Student: The target is a bacterial Arm DNA-binding domain-containing protein, possibly just one domain of it: MPLADLAIRRAKPADKPQKLSDAGGLYLYVTVAGAKSWRWKYRFGGKEKVLALGLYPDVSLASARDARDDARRLLAQRGGPRASTRRPQRRPP

The starting nanobody, numbered sequentially along its chain, is: QLQLVESGGGLVQAGGSMRLSCAASRNIDFYLMGWHRQAPGKQRELVAKIGLTLISYADSVKGRFTISRDNTKNTVYLQMNSLKVEDTAVYYCAARDLETLENYWGQGTQVTVSS

This is the structural model for those sequences.
């Protein structure tokens, strides 16, 4: 089920960290201290990886979704967040 | 590991424009990039930052400065318009790896705005 702004605002810290899932690997990570961090989970080379996309409310739900979509596009274009899968063609003198 | 090299600084008259560049030594797709500045006798302050989509500016530069990035060239820019004497500072490029949360800094480039 995709997240809604109300669910994000109502999320309260608990004894253990919480993950509030949106879609496409995006989730809000709620720490015990109450910080709300946007994270994007994806798979690359058979490994599960996570990017930190910023803190709510500085990064809104809409902005986090945009960042996820951009990260997915960049991953498809370059094969991953690290240069090891990047095509080396356009770096010459 | 990540090296950042600023360029484009120099002397400019008040009201003028200048563009700073920051060349990164590797792919910056998944880095939060930014510009900071430090005036003589003052602490270093954030000027602008650009993540995957989110752009943010210090209040003192809103409407005058524009940050942008060209990931195909591993380069970040700061376009500075309507420059004021108080913009005089050393400008530093900064990067934060969004996977590891490690931070990296350039050596800085001097911007001097004369009246």
């Amino acid at each position: 089920m995709p997240l809604a702004d109300l669910a994000i605002r109502r999320a309260k810290p608990a004894d253990k960290p919480q993950k509030l899932s949106d879609a496409g690997g995006l989730y809000l990570y709620v720490t015990v201290a109450g910080a709300k961090s946007w994270r994007w989970k994806y798979r690359f080379g058979g490994k599960e990886k996570v990017l930190a996309l910023g803190l709510y409310p500085d990064v809104s739900l809409a902005s986090a979704r945009d960042a996820r979509d951009d990260a997915r596009r960049l991953l498809a274009q370059r094969g991953g967040p690290r240069a090891s899968t990047r095509r080396p063609q356009r770096r010459p003198p | 590991q990540l090296q950042l090299v600023e360029s484009g600084g120099g002397l400019v008259q008040a009201g003028g424009s200048m563009r700073l560049s920051c060349a990164a030594s590797r792919n910056i797709d998944f880095y939060l990039m930014g510009w900071h500045r430090q005036a003589p006798g003052k602490q270093r302050e954030l000027v602008a930052k650009i993540g995957l989509t989110l752009i943010s500016y210090a209040d003192s530069v809103k409407g005058r400065f524009t940050i942008s990035r060209d990931n195909t060239k591993n380069t970040v820019y700061l376009q500075m318009n309507s420059l004021k004497v108080e913009d005089t500072a050393v400008y530093y490029c900064a990067a934060r790896d969004l996977e590891t949360l490690e931070n990296y800094w350039g050596q800085g480039t001097q911007v001097t705005v004369s009246s």

How does it sit?

Tutor: In CDR1, Phe30 rests against target Leu51, Ala71, Leu74 and Pro81, while Asp29 pairs with target Arg78. CDR2 meets the helix around target Ala67, and CDR3 reaches a target strand and Arg82. The structures and outcomes we discuss are all computed predictions about the interface, not measurements.

Student: Does D97Q weaken binding?

Tutor: Yes, it is predicted to. Binder Asp97 forms a salt bridge with target Arg82, which neutral glutamine cannot preserve. That is the likely cause, though the candidate has no reliable placement.

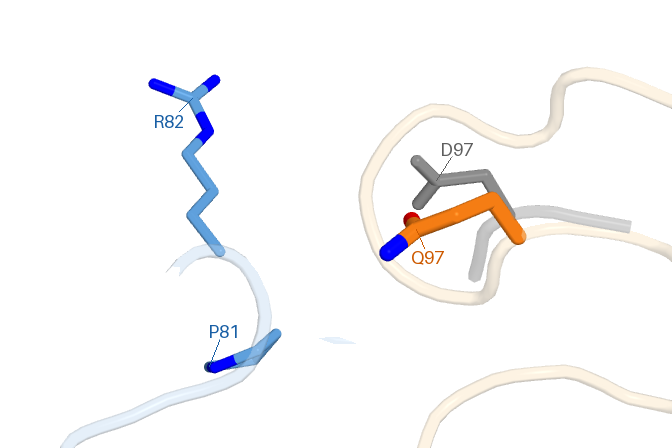
D97Q beside target Pro81 and Arg82, with the old side chain gray, the new one orange and target residues blue. The close-ups each come from a single predicted structure, whose polar contacts are dashed; some don't hold up in repeat predictions, and the text doesn't count them.

Student: Is F30L+E99S tolerated without loss of affinity?

Tutor: No, predicted affinity falls sharply. The swaps remove Phe30's ring and the Glu99 side chain that hydrogen-bonds to target Tyr42. The new pose is uncertain, and either could be responsible.

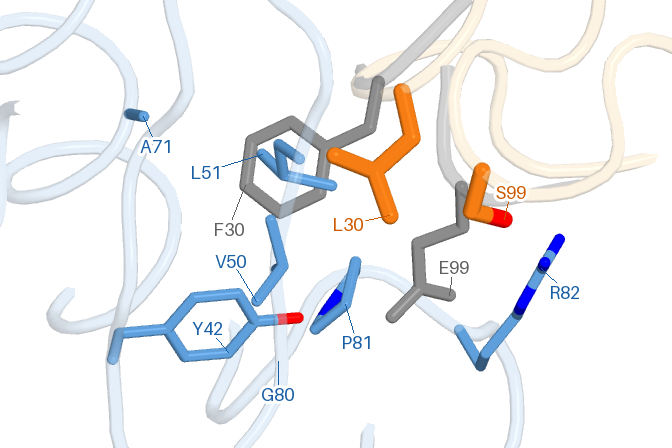
F30L+E99S overlaid on the earlier pose, near target Tyr42, Leu51 and Pro81.

Student: Does R26K+T100P do anything to binding at all?

Tutor: Yes, it weakens predicted binding. Lysine keeps Arg26's positive charge, which lies near target Arg82, and Thr100 only grazes that arginine. Proline might constrain CDR3, but there is no dependable pose to check.

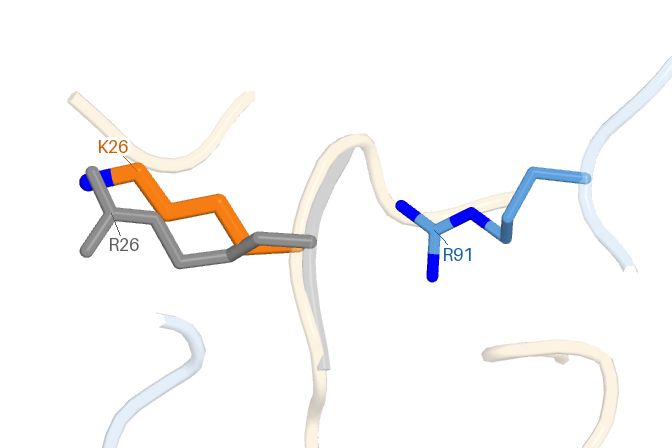
R26K overlaid on the earlier pose, with target Arg91.

Student: What is your verdict on D29W+L98T: help, hindrance or neither?

Tutor: A large predicted hindrance, with no settled pose. Tryptophan cannot keep Asp29's salt bridge to target Arg78, and threonine might disturb Leu98's backbone hydrogen bond to target Ala52. Their effects cannot be separated.

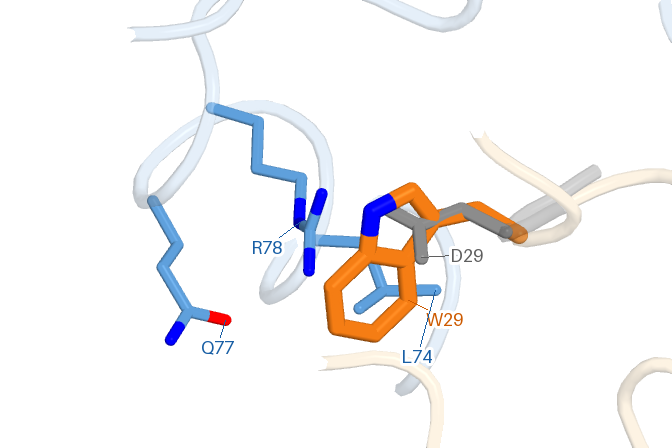
D29W overlaid on the earlier pose, near target Leu74, Gln77 and Arg78.

Student: Does E99Q weaken binding?

Tutor: Yes, in the model. Binder Glu99 hydrogen-bonds to target Tyr42 and touches target Leu51. Glutamine has a similar shape, suggesting that charge matters, although its own contacts are uncertain.

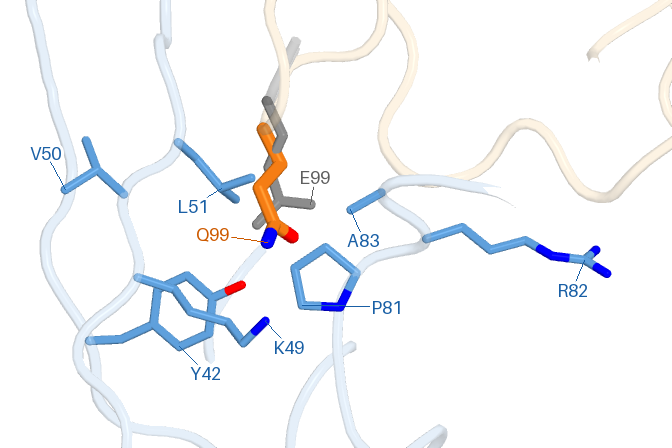
E99Q near target Tyr42, Lys49, Leu51 and Arg82.

Student: Is F30D tolerated?

Tutor: No, much of the predicted affinity is lost. The candidate cannot be placed with confidence, plausibly because a charged group suits Phe30's hydrophobic surroundings so poorly.

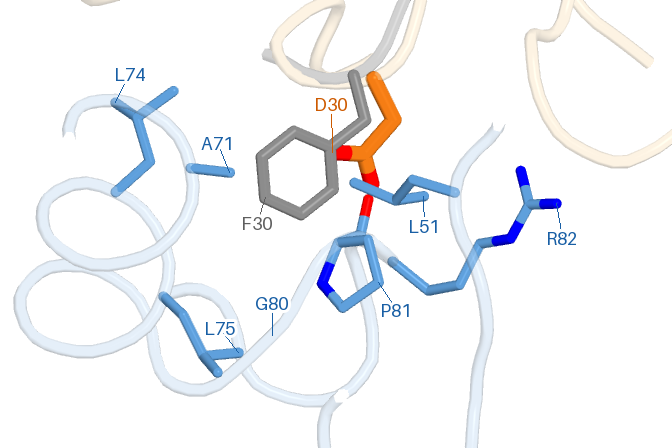
F30D overlaid on the earlier pose, among target Leu51, Ala71, Leu74 and Pro81.

Student: Does T53S+S56A do anything to binding?

Tutor: Yes, it strengthens predicted binding and becomes the parent sequence, the base for further swaps. Like threonine, Ser53 touches target Asp66, but it adds hydrogen bonds to target Asp70. Binder Leu54 also settles against target Val59, Ser63 and Ala67. The smaller serine may let CDR2 sit closer. Position 56 makes no lasting contact either way, but could contribute indirectly.

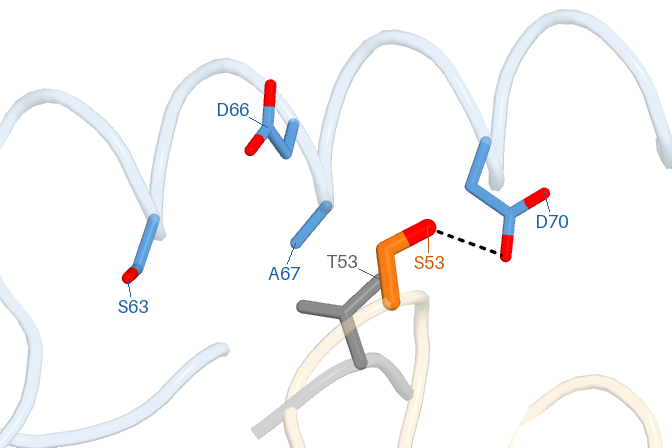
T53S beside target Ser63, Asp66, Ala67 and Asp70.

Student: Is R26W+F30I a help, a hindrance or neither?

Tutor: A predicted hindrance. The nanobody sits differently: position 26 goes from brushing target Thr85 to lying against target Pro88, and Ile30 meets target Gln77 and Arg78 instead of the hydrophobic patch. Leaving that patch may be the cost, though either swap could drive the move.

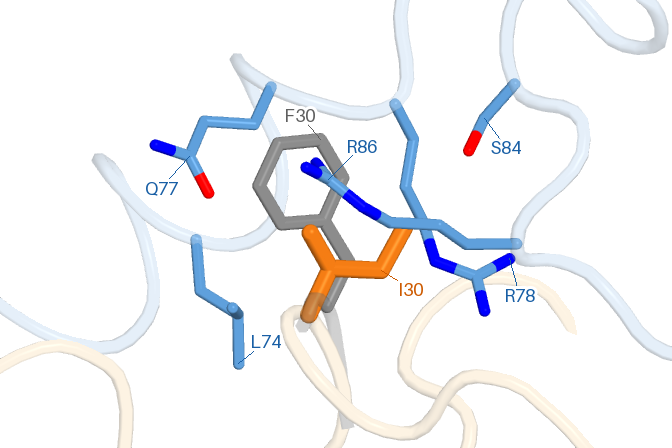
F30I near target Leu74, Gln77 and Arg78, with the old binder overlaid on the new pose.

Student: Does D29G+L32E weaken binding?

Tutor: No, predicted binding strengthens, and both swaps are kept. Gly29 gives up the salt bridge to target Arg78, and binder Leu54 loses some packing. However, the pose shifts, bringing binder Asn27 against target Pro81 and Arg82, with a backbone hydrogen bond to target Ala83. Glycine's flexibility may permit this, although position 32, without a stable contact before or after, could also matter.

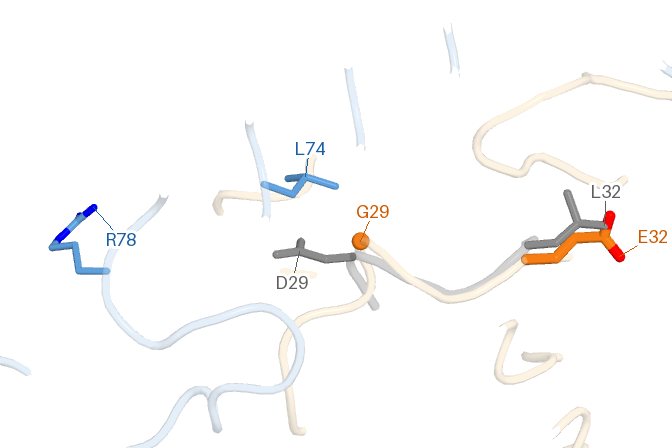
D29G+L32E with target Leu74 and Arg78.

Student: Is G29L tolerated without loss of affinity?

Tutor: No, modelled affinity drops steeply. Leucine presses on target Leu74, which glycine only skims, but binder Phe30 loses that contact. Binder Tyr31 and Asp97 also lose their bonds to target Arg82. Bulk here seems to unseat more valuable interactions.

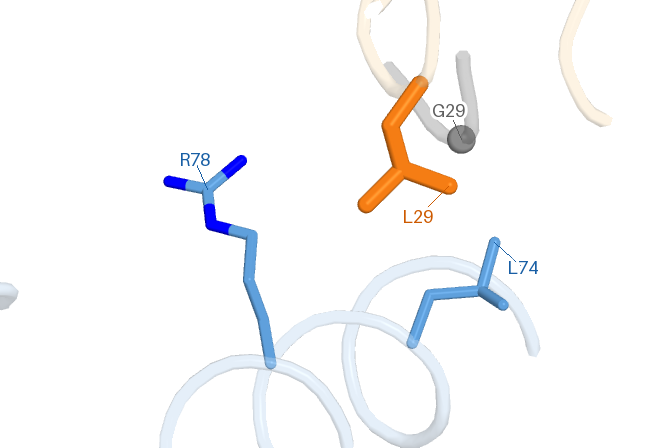
G29L beside target Leu74 and Arg78.

Student: Does R26L affect binding at all?

Tutor: Yes, it improves predicted binding and joins the parent sequence. Arg26 lies against target Arg82 and hydrogen-bonds to its backbone. Leu26 instead touches target Ser84, while the backbones of Leu26 and binder Ala24 bond to target Thr85. Charge relief may help, but the tryptophan candidate also removes that charge and fares worse alongside F30I.

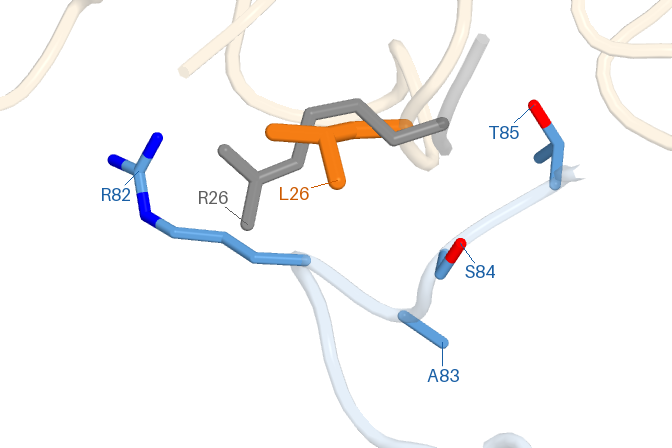
R26L along target Arg82, Ala83, Ser84 and Thr85.

Student: Could you give me your verdict on L52W?

Tutor: A major hindrance, as predicted. Leu52 touches target Ala67, whereas tryptophan also reaches target Leu51, Leu53, Asp70 and Ala71. Meanwhile, binder Ser53 loses its current contacts with target Leu53 and Val59. The big ring may displace its neighbour, so broader contact need not mean a better fit.

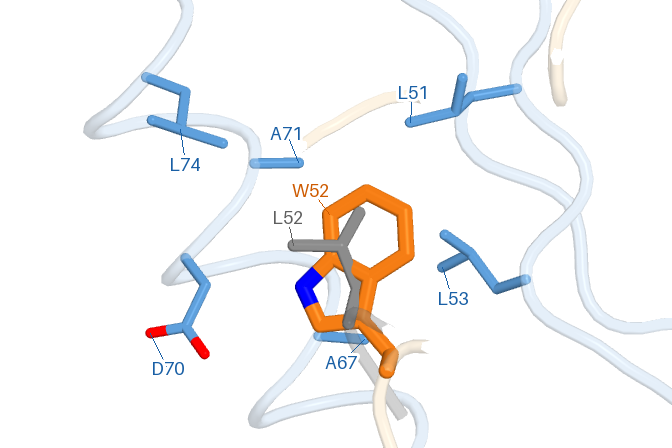
L52W among target Leu51, Leu53, Ala67, Asp70 and Ala71.

Student: Does S53T weaken binding?

Tutor: Yes, this reversal is expected to. Serine's hydrogen bond to the target Leu53 backbone and contact with target Val59 give way to packing against target Asp66 and Ala67. Binder Glu99 also loses a salt bridge to target Lys49. This isolates a preference for serine, perhaps because threonine's extra methyl fits poorly.

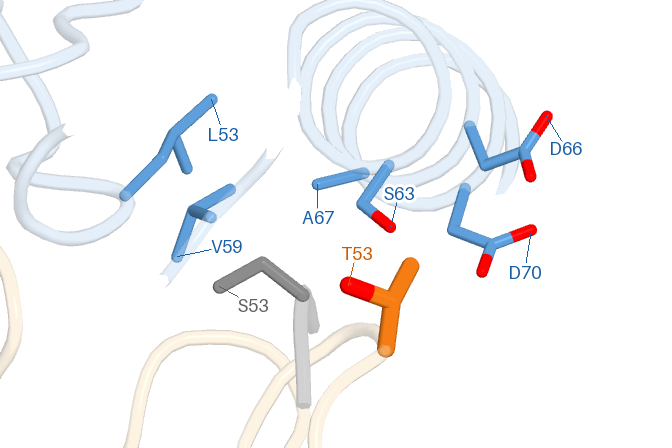
S53T near target Leu53, Val59, Asp66 and Ala67.

Student: Is G51A tolerated?

Tutor: Yes, and predicted affinity even improves, so it is carried forward. Neither residue steadily touches the target, but binder Leu52 gains target Asp70 and Ala71, and binder Ser53 bonds to the target Ala67 backbone. Alanine may steady CDR2, outweighing the hydrogen bonds lost between binder residues 24 and 25 and target Thr85.

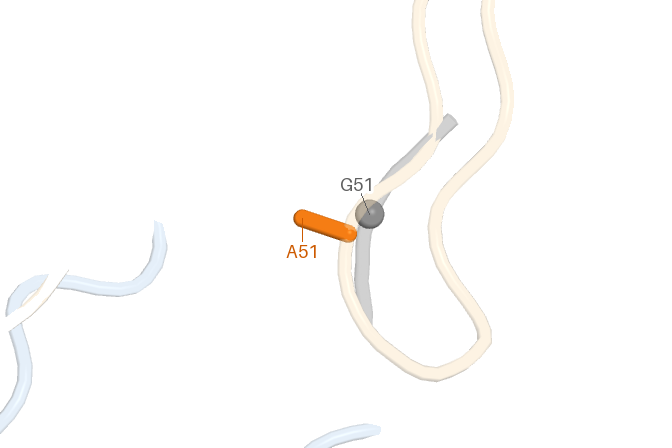
G51A, with no target residue close enough to draw.

Student: Does R96Q do anything to binding?

Tutor: Not really, it looks neutral in the prediction. Neither side chain consistently reaches the target, and the parent sequence keeps arginine.

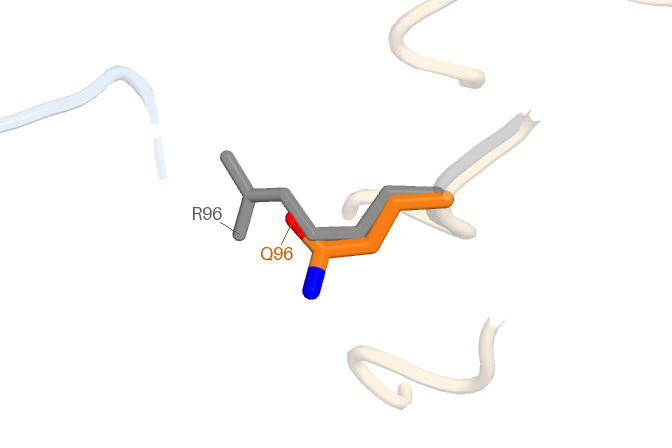
R96Q, with no target residue near enough to show.

Student: Is L52Y a help, a hindrance or neither?

Tutor: A severe predicted hindrance. Tyrosine keeps leucine's partners and adds target Leu53 and Leu74, but binder Ser53 loses its bond to target Ala67. As with tryptophan, a large ring seems to disturb CDR2 despite gains elsewhere.

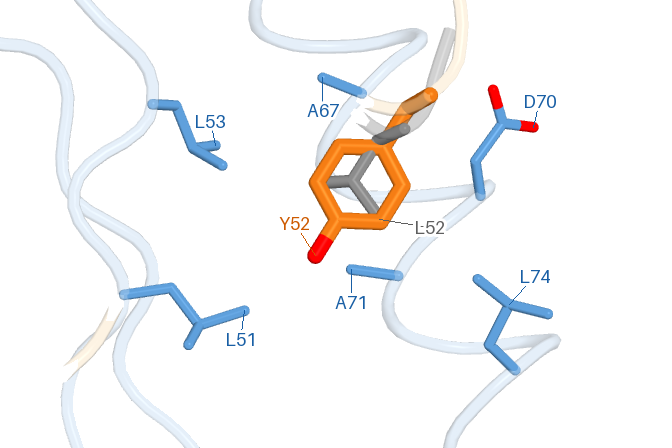
L52Y among target Leu53, Ala67, Asp70, Ala71 and Leu74.

Student: Does F30V weaken binding?

Tutor: Yes, by the prediction. Phe30 now spans target Trp40, Tyr42, Leu51, Ala71, Leu74 and Pro81. Of those, valine keeps only Leu51 and Pro81, while adding target Arg82. It is hydrophobic but probably too short to fill the pocket.

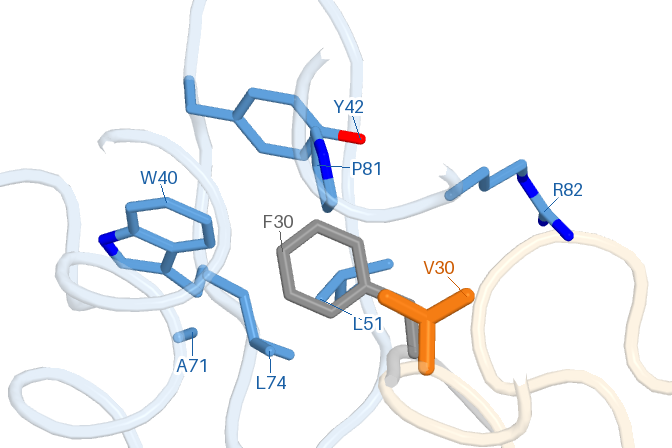
F30V among target Trp40, Tyr42, Leu51, Leu74 and Pro81.

Student: Which design comes out best overall?

Tutor: The one carrying R26L+D29G+L32E+G51A+T53S+S56A. Its interface is confidently modelled, and it is predicted to bind far better than the start: QLQLVESGGGLVQAGGSMRLSCAASLNIGFYEMGWHRQAPGKQRELVAKIALSLIAYADSVKGRFTISRDNTKNTVYLQMNSLKVEDTAVYYCAARDLETLENYWGQGTQVTVSS

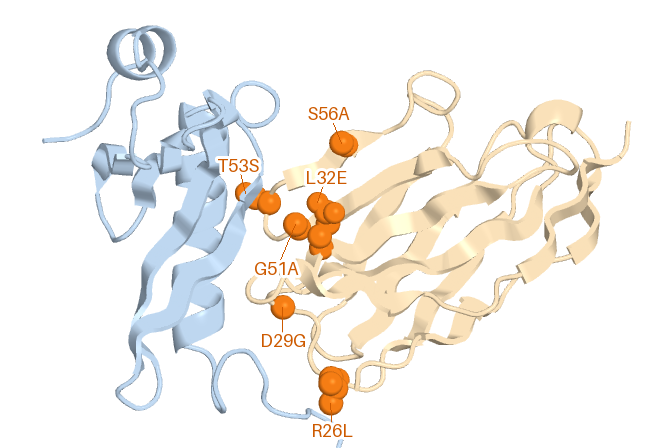
The final complex, with the target pale blue, the binder pale orange and side chains that differ from the start as orange spheres.

Student: So what does this target want from a binder?

Tutor: The predictions favor phenylalanine at binder position 30, filling the hydrophobic pocket between the target's strands and helix. Nearby, they favor Leu26 and a small, flexible Gly29, with Asn27 lying against target Pro81 and Arg82.

In CDR2, they favor a compact fit along the helix: Ala51 in support, Leu52 and Leu54 for packing, and Ser53 for hydrogen bonds. In CDR3, they favor acids, with Asp97 facing target Arg82 and Glu99 pairing with target Lys49 and Arg82, while the Leu98 backbone bonds to target Ala52.

They argue against smaller or charged replacements for binder Phe30, bulk at 29, large aromatics at 52, threonine at 53, and neutralizing either acid at 97 or 99.